Q: The target is a glutamate ligase domain-containing protein from an unclassified Deinococcus: MSAHSMTCCGCTAHPARLERFQVDGRTILIDGAHNPHATRALADALQGTGVHTLLFGNLARKDTGATLDPLLPLTPLRVFTAPGDLATPPRELAATHAGEAVPDMTAALDRALALTPPGGTLLVTGSLYLAGHVRAQLLALTP

The starting minibinder is: SALEEVVEELLEHLLKNFPGDLKLIYDAEGDVDEDALESLYDHMDQEELAERGISKEDFFAAAREAIRLYEERRAA

Folding the sequences together gives this model.
């Protein structure tokens, strides 16, 4: 049984972008969106669906402010993290927006899950490398 | 060659950062996502690549080859 077949609803799945995981009664949505165009599209798709918590990190070379802005209306509950040494410092994001800085990606996922109640949805996005790290972390939990 | 070395380096990079599969690298149509290639390039020491004679275009070609090799490894 593949993880991809568990959530099919008869519409074209988003197999290469938005991926769903279930952890302890929480839904985790993972998307590698890392530029403003991609995050606007993601936010449009998720507006009104009940995103409870955002886990976000972006590279400093990117326009992080413009990339984050479309996601802000989804939820005020945010964890900012660092997808590698070249990341926009999470403390700078937390200084500008409601949220908390947790630079270590593994710890950031743990914190974001702690903030997300059972039945709630956690969105992980902002960087391909953050998405990759979290995906690997979640896949290790589901042998 | 320098390009072959970059392909090998990228393959190891992909295996490290995207273990299991490359689902995050592909678009909805199943093709390599151009935004994902940009993200890979943004993560690199671009000055070092330029010193090795690797243009952005060369890097994208190397990345596509590394992705192909990754998929061969998965299939084996």
């Amino acid at each position: 049984m593949s993880a991809h077949s568990m959530t099919c609803c008869g519409c074209t799945a988003h197999p290469a972008r938005l991926e769903r995981f279930q952890v302890d009664g929480r839904t985790i949505l993972i998307d590698g969106a890392h530029n403003p165009h991609a995050t606007r599209a993601l936010a449009d798709a998720l507006q009104g669906t009940g995103v409870h918590t955002l886990l976000f990190g972006n590279l400093a070379r990117k326009d992080t402010g413009a990339t984050l802005d479309p996601l802000l209306p989804l939820t005020p509950l945010r964890v900012f993290t660092a997808p590698g040494d070249l990341a926009t410092p999470p403390r700078e994001l937390a200084a500008t927006h409601a949220g908390e800085a947790v630079p270590d990606m593994t710890a950031a996922l743990d914190r974001a899950l702690a903030l997300t109640p059972p039945g709630g949805t956690l969105l992980v996005t902002g960087s391909l490398y953050l998405a990759g790290h979290v995906r690997a972390q979640l896949l290790a939990l589901t042998p | 060659s320098a390009l072959e070395e970059v392909v090998e380096e990228l393959l190891e990079h992909l295996l490290k950062n995207f273990p299991g599969d490359l689902k995050l690298i592909y678009d909805a149509e199943g093709d390599v996502d151009e935004d994902a290639l940009e993200s890979l390039y943004d993560h690199m020491d671009q000055e070092e690549l330029a010193e090795r004679g690797i243009s952005k275009e060369d890097f994208f070609a190397a990345a596509r080859e590394a992705i192909r090799l990754y998929e061969e490894r998965r299939a084996a």

All structures and binding effects here are computed estimates, not measurements.

In the binder, N17 rests on target Y129, D35 hydrogen-bonds to target H34 and N35, and D42 pairs with target K62. Are N17Q, D35Y and D42F likely to reinforce the interaction?

A: No, they likely undermine it severely. Q17 still meets Y129, but Y35 loses the hydrogen bond to N35, and F42 trades the salt bridge for contact with target R61. Losing these polar links may be the cost.

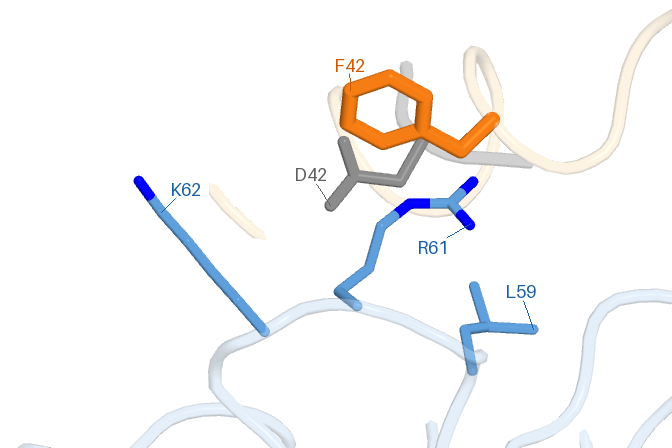
D42F near target L59, R61 and K62, with the old side chain gray, the new one orange and target residues blue. Only one of the repeated predictions is pictured each time, with dashes for its possible hydrogen bonds; the text counts only contacts that most of the models share.

Q: Binder N17 touches target Y129, loop residue L24 lies against target A131 and R135, and D33 pairs with target R17. Is the N17V, L24Q, D33S variant going to bind worse?

A: Yes, far worse in the prediction. V17 keeps its contact and Q24 hydrogen-bonds to target E19, but S33 loses the salt bridge, and the binder's second helix slips from target H34. The new bond apparently cannot compensate.

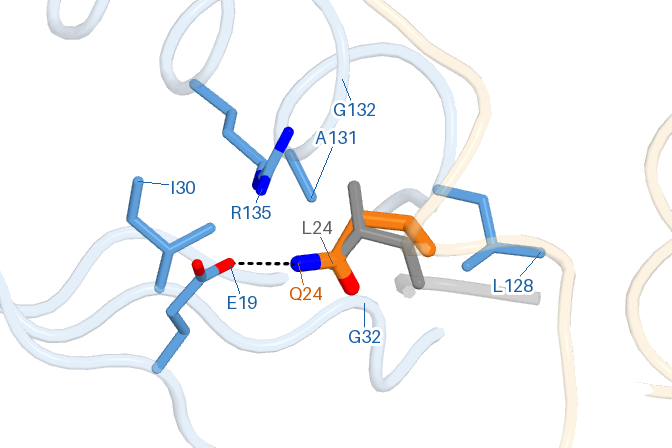
L24Q near target E19, A131 and R135.

Q: Binder F18 sits on target L128, Y129 and G132, D35 bonds to target H34 and N35, and Y41 grazes target R61. How would F18V, D35L and Y41F change the interaction?

A: They would likely weaken it greatly, leaving no reliable placement. Valine may be too short to replace the ring, though the changes are not separated.

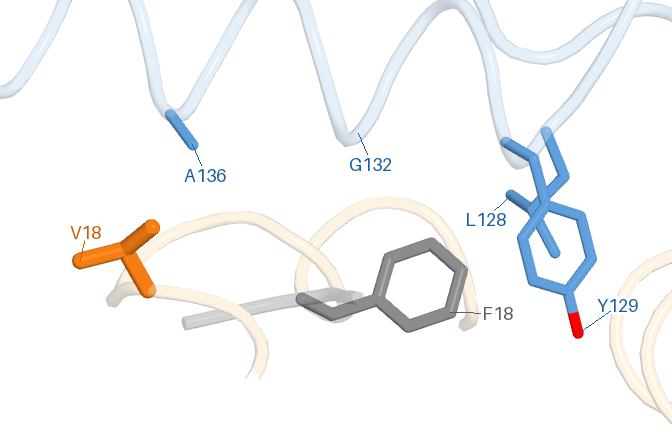
F18V overlaid on the earlier pose, near target L128, Y129 and G132.

Q: Binder K23 pairs with target E19 but lies near positive R135. Binder L24 touches target A131 and R135, and H43 touches target Y129. Are K23G, L24Y and H43Q likely to reinforce binding?

A: No, they likely undermine it badly. G23 drops the salt bridge, Y24 spreads across target P15, I30 and G132 and bonds to E19, and Q43 adds target L59. Binder P19 leaves target A136, so the bulky tyrosine may displace the loop.

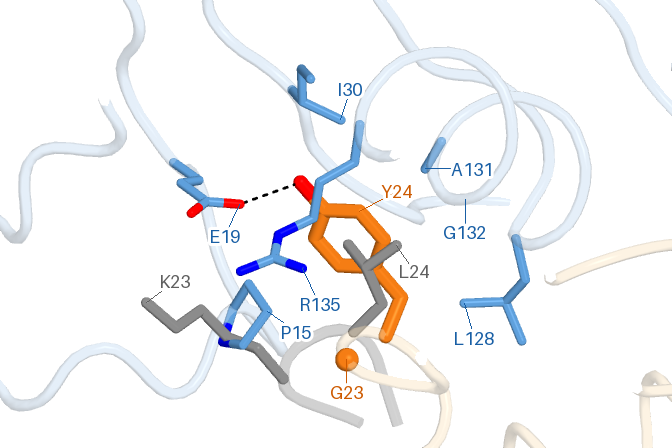
L24Y and K23G near target P15, E19, I30 and R135.

Q: Binder K23 pairs with target E19, S39 rests on target H34 and L128, and Q46 skims target R61. Will the K23G, S39A, Q46D variant bind worse?

A: Yes, it is predicted to be worse. A39 keeps its contacts and D46 gains a salt bridge to R61, while the one to E19 goes. The contacts don't settle why it loses.

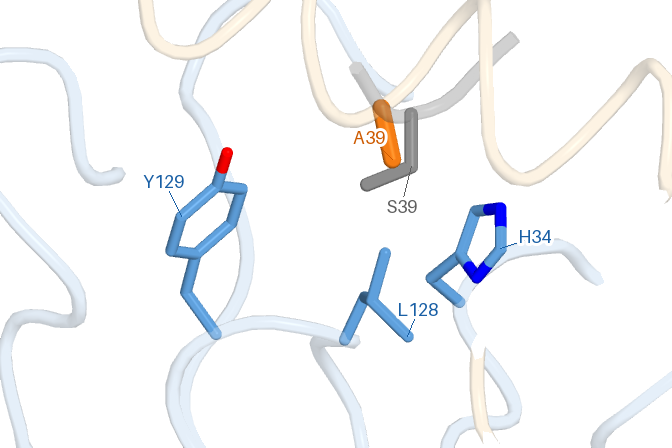
S39A near target H34, L128 and Y129.

Q: Binder F18 covers target L128, Y129 and G132, while K23 and D42 pair with target E19 and K62. How would F18E, K23V and D42T change the interaction?

A: They would likely weaken it sharply, and no dependable pose emerges. Both salt bridges lose their charged binder partner, and a charge lands on a largely nonpolar patch.

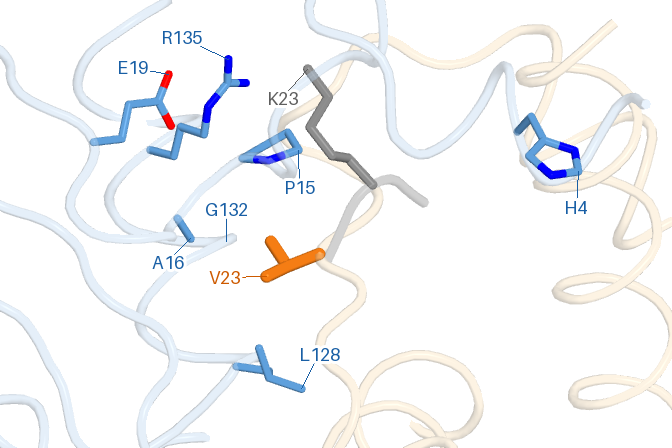
K23V near target P15, E19 and R135.

Q: Binder K23 sits between target E19 and R135, D33 pairs with target R17, and H43 touches target Y129. Are K23G, D33E and H43A likely to reinforce the interaction?

A: Yes, likely reinforced, and this becomes the reference. E33 keeps the salt bridge and A43 still meets Y129. Binder L24 shifts from R135 to target A16, and D42 settles against target R61. Removing repulsion from R135 may help, but K23G also appeared in losing variants, so it cannot take sole credit.

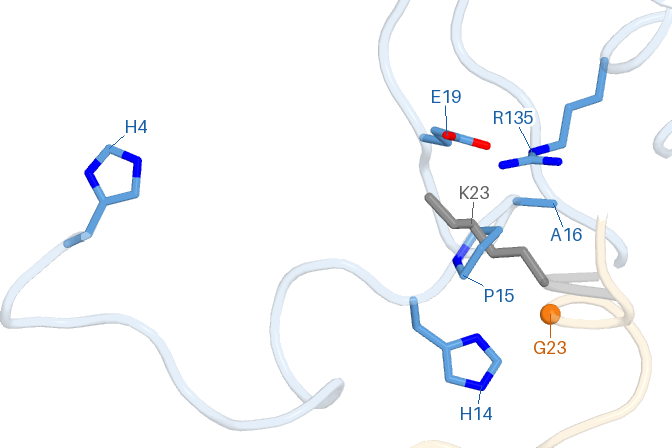
K23G near target P15, E19 and R135.

Q: In the new reference, F18 lies on target L128, Y129 and G132, L24 on target A16 and A131, and S39 on target H34. Is the F18P, L24D, S39I variant going to bind worse?

A: Yes, much worse by prediction, with no trustworthy pose. Losing the ring and putting a charge among nonpolar neighbors could each hurt.

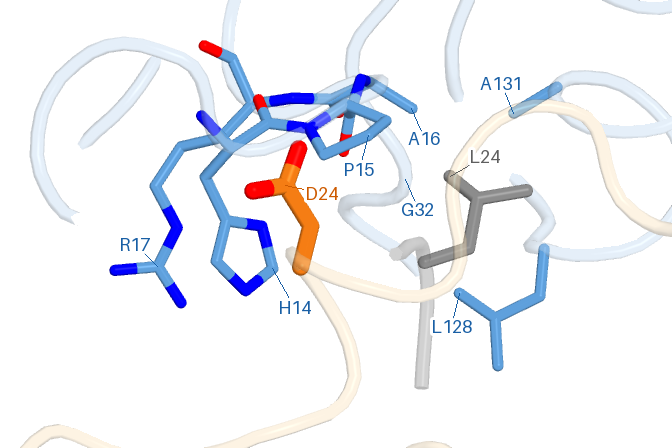
L24D overlaid on the earlier pose, near target A16, L128 and A131.

Q: Binder F18 and A43 both contact target Y129, and Q46 rests on target R61. How would F18M, A43S and Q46E change the interaction?

A: They would likely weaken it greatly, and the placement becomes uncertain. Methionine is hydrophobic, but may not substitute for a flat, rigid ring.

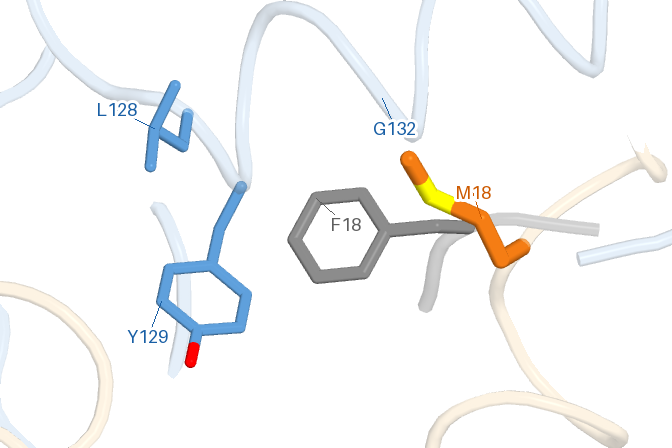
F18M overlaid on the earlier pose, near target L128, Y129 and G132.

Q: With binder F18 and A43 against target Y129, and S39 against target H34, are F18Y, S39N and A43T likely to reinforce binding?

A: No, they likely undermine it heavily, giving no credible pose. All three add bulk and polar groups, which a close fit may not accommodate.

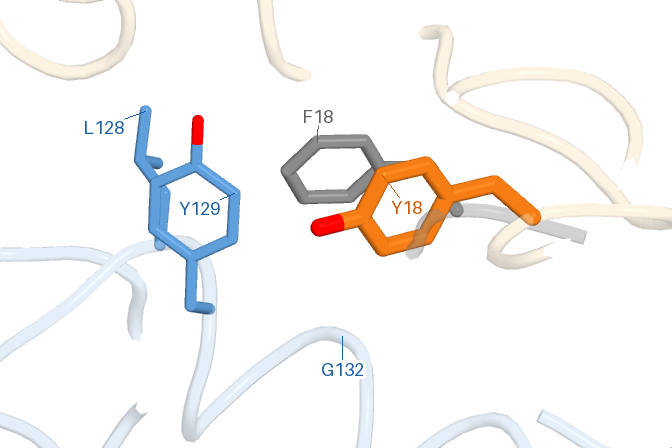
F18Y overlaid on the earlier pose, near target L128, Y129 and G132.

Q: Binder D27 brushes target H14 and R17, A36 brushes target H34 and L128, and A43 meets target Y129. Will the D27Q, A36V, A43G variant bind worse?

A: Yes, far worse as modelled, without a settled pose. Glycine removes the methyl facing Y129, and both it and valine could destabilize the second helix.

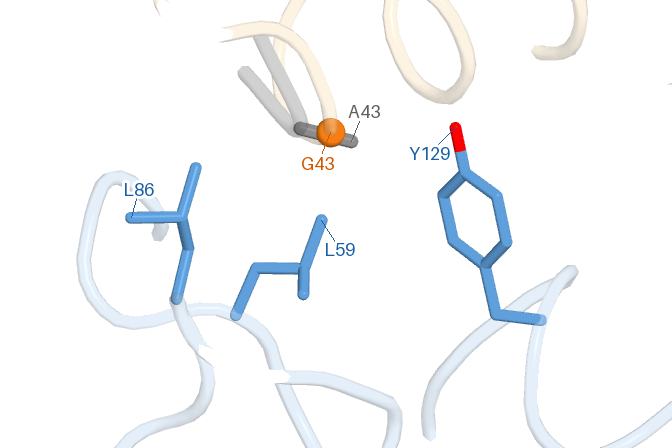
A43G near target L59, L86 and Y129.

Q: Binder A28 lightly touches target C11, H14 and R17, A43 meets target Y129, and Q46 meets target R61. How would A28S, A43F and Q46E change the interaction?

A: They would likely weaken it greatly, with no reliable docking. Phenylalanine may crowd Y129, although Q46E, shared with an earlier loss, is also suspect.

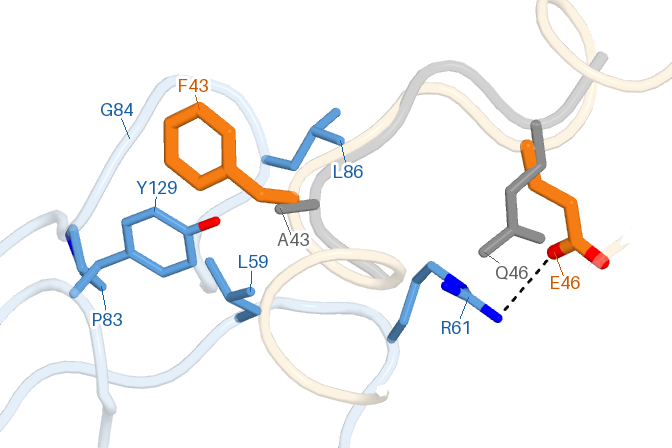
A43F and Q46E near target L59, R61 and Y129.

Q: Binder K16 has no lasting target contact, S39 touches target H34, and D42 engages target R61 and K62. Are K16Y, S39M and D42Y likely to reinforce the interaction?

A: No, they likely undermine it severely, and the pose is unresolved. Tyrosine cannot form the K62 salt bridge, and methionine may crowd H34.

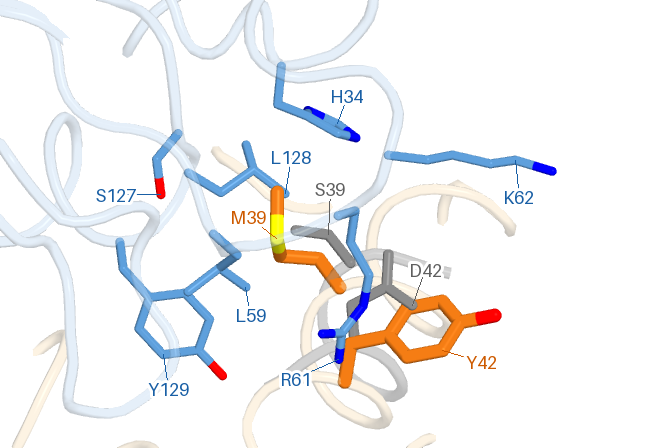
S39M and D42Y near target H34, R61 and K62.

Q: In the binder's loop, D21 pairs with target R135, L24 touches target A16 and A131, and Y26 grazes target H14. Is the D21E, L24V, Y26M variant going to bind worse?

A: No, it is predicted to bind far better and becomes the reference. E21 keeps the salt bridge, V24 touches A16 and target L128, and M26 makes backbone hydrogen bonds with H14 and target R17. Binder S39 now hydrogen-bonds to target H34 and K62, while D35 loses its bonds. Slimmer side chains at 24 and 26 may let the loop sit closer, though no change is isolated.

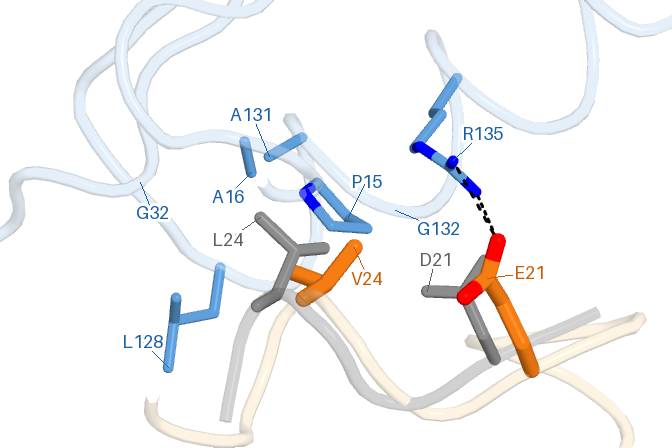
L24V and D21E near target A16, L128 and R135.

Q: Binder D42 engages target R61 and K62, D45 skims target L86, and Q46 leans on R61. How would D42W, D45W and Q46W change the interaction?

A: They would likely weaken it drastically, leaving no convincing pose. Large rings replacing acids probably suit this positive patch poorly.

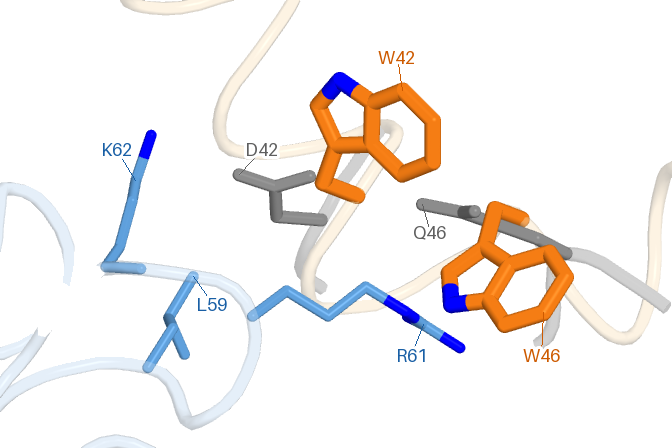
D42W and Q46W overlaid on the earlier pose, near target R61 and K62.

Q: Binder F18 covers target L128, Y129 and G132, G20 has no stable contact, and E33 pairs with target R17. Are F18W, G20D and E33D likely to reinforce binding?

A: No, they likely undermine it greatly, and the placement is unreliable. Aspartate at 33 reached R17 earlier, so suspicion falls more on the larger ring or the lost glycine flexibility.

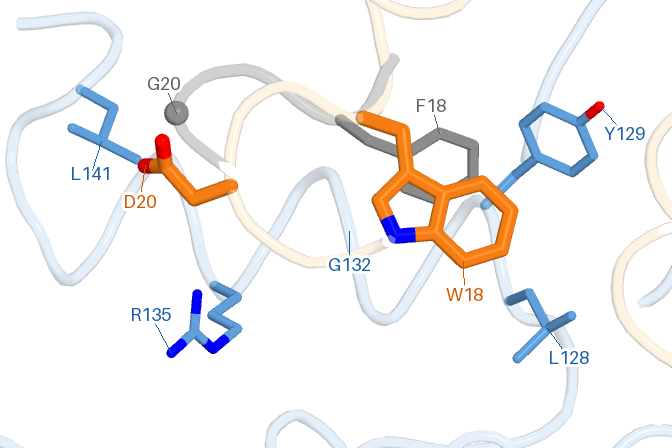
F18W and G20D overlaid on the earlier pose, near target Y129, G132 and R135.

Q: Binder V24 touches target A16 and L128, while M44 makes a backbone bond with target R61 and Q46 rests against it. Will the V24R, M44E, Q46N variant bind worse?

A: Yes, far worse in the prediction, with no clear pose. A long, charged arginine probably fits badly where valine sat.

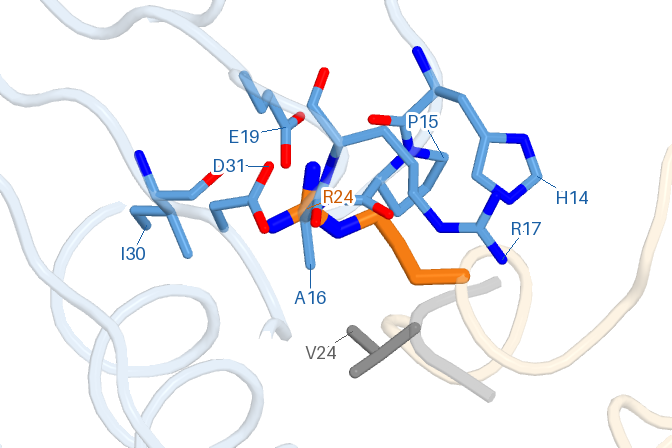
V24R overlaid on the earlier pose, near target A16, R17 and E19.

Q: Binder P19 rests on target A136, D35 brushes target H34, N35 and K62, and Q46 touches target R61. How would P19H, D35G and Q46S change the interaction?

A: They would likely weaken it greatly. H19 keeps A136, G35 makes a backbone bond with H34, and S46 bonds to R61. However, binder F18 loses target G132 and V24 loses target L128, suggesting that the loop shifts without its proline.

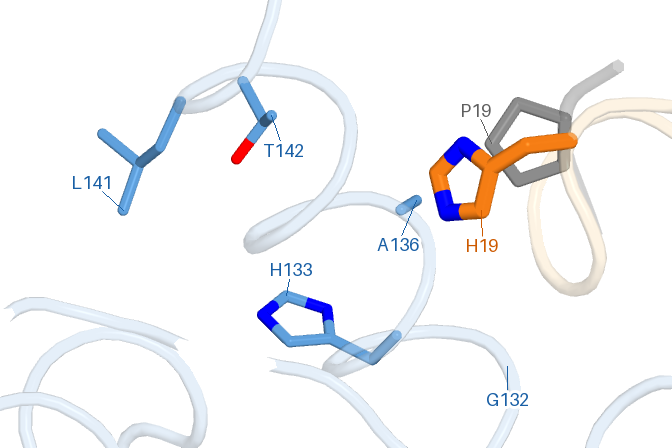
P19H near target G132, H133 and A136.

Q: Which design is best overall?

A: The one carrying K23G, D33E, H43A, D21E, L24V and Y26M, predicted to bind far better than the start: SALEEVVEELLEHLLKNFPGELGVIMDAEGDVEEDALESLYDAMDQEELAERGISKEDFFAAAREAIRLYEERRAA

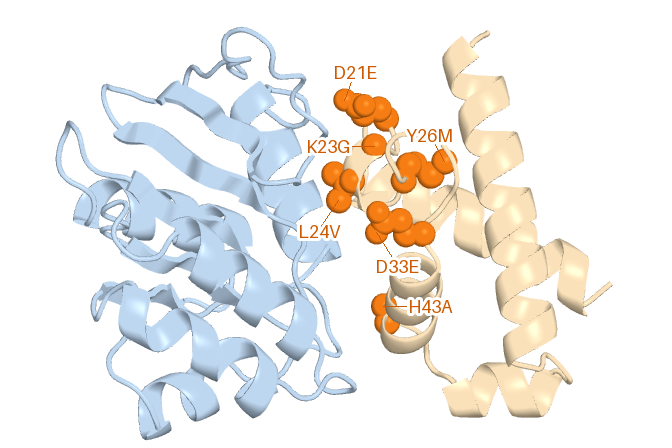
The final complex, with the target pale blue, the binder pale orange and side chains differing from the start as orange spheres.

Q: What does this target want from a binder?

A: The predictions favor phenylalanine at 18 on target L128, Y129 and G132, with binder H13, N17 and A43 around Y129 and P19 on target A136. They favor acids at 21, 33 and 42, facing target R135, R17 and K62. A compact loop with G23, V24 and M26 allows backbone bonds to target H14 and R17. Binder S39 supplies a small hydrogen-bonding group for target H34 and K62, while M44 and Q46 hold target R61.

They disfavor replacing F18, removing the charge at 42, putting polar or oversized residues at 24, and enlarging S39 or A43. Since the changes always come in groups, these preferences for single positions remain inferences.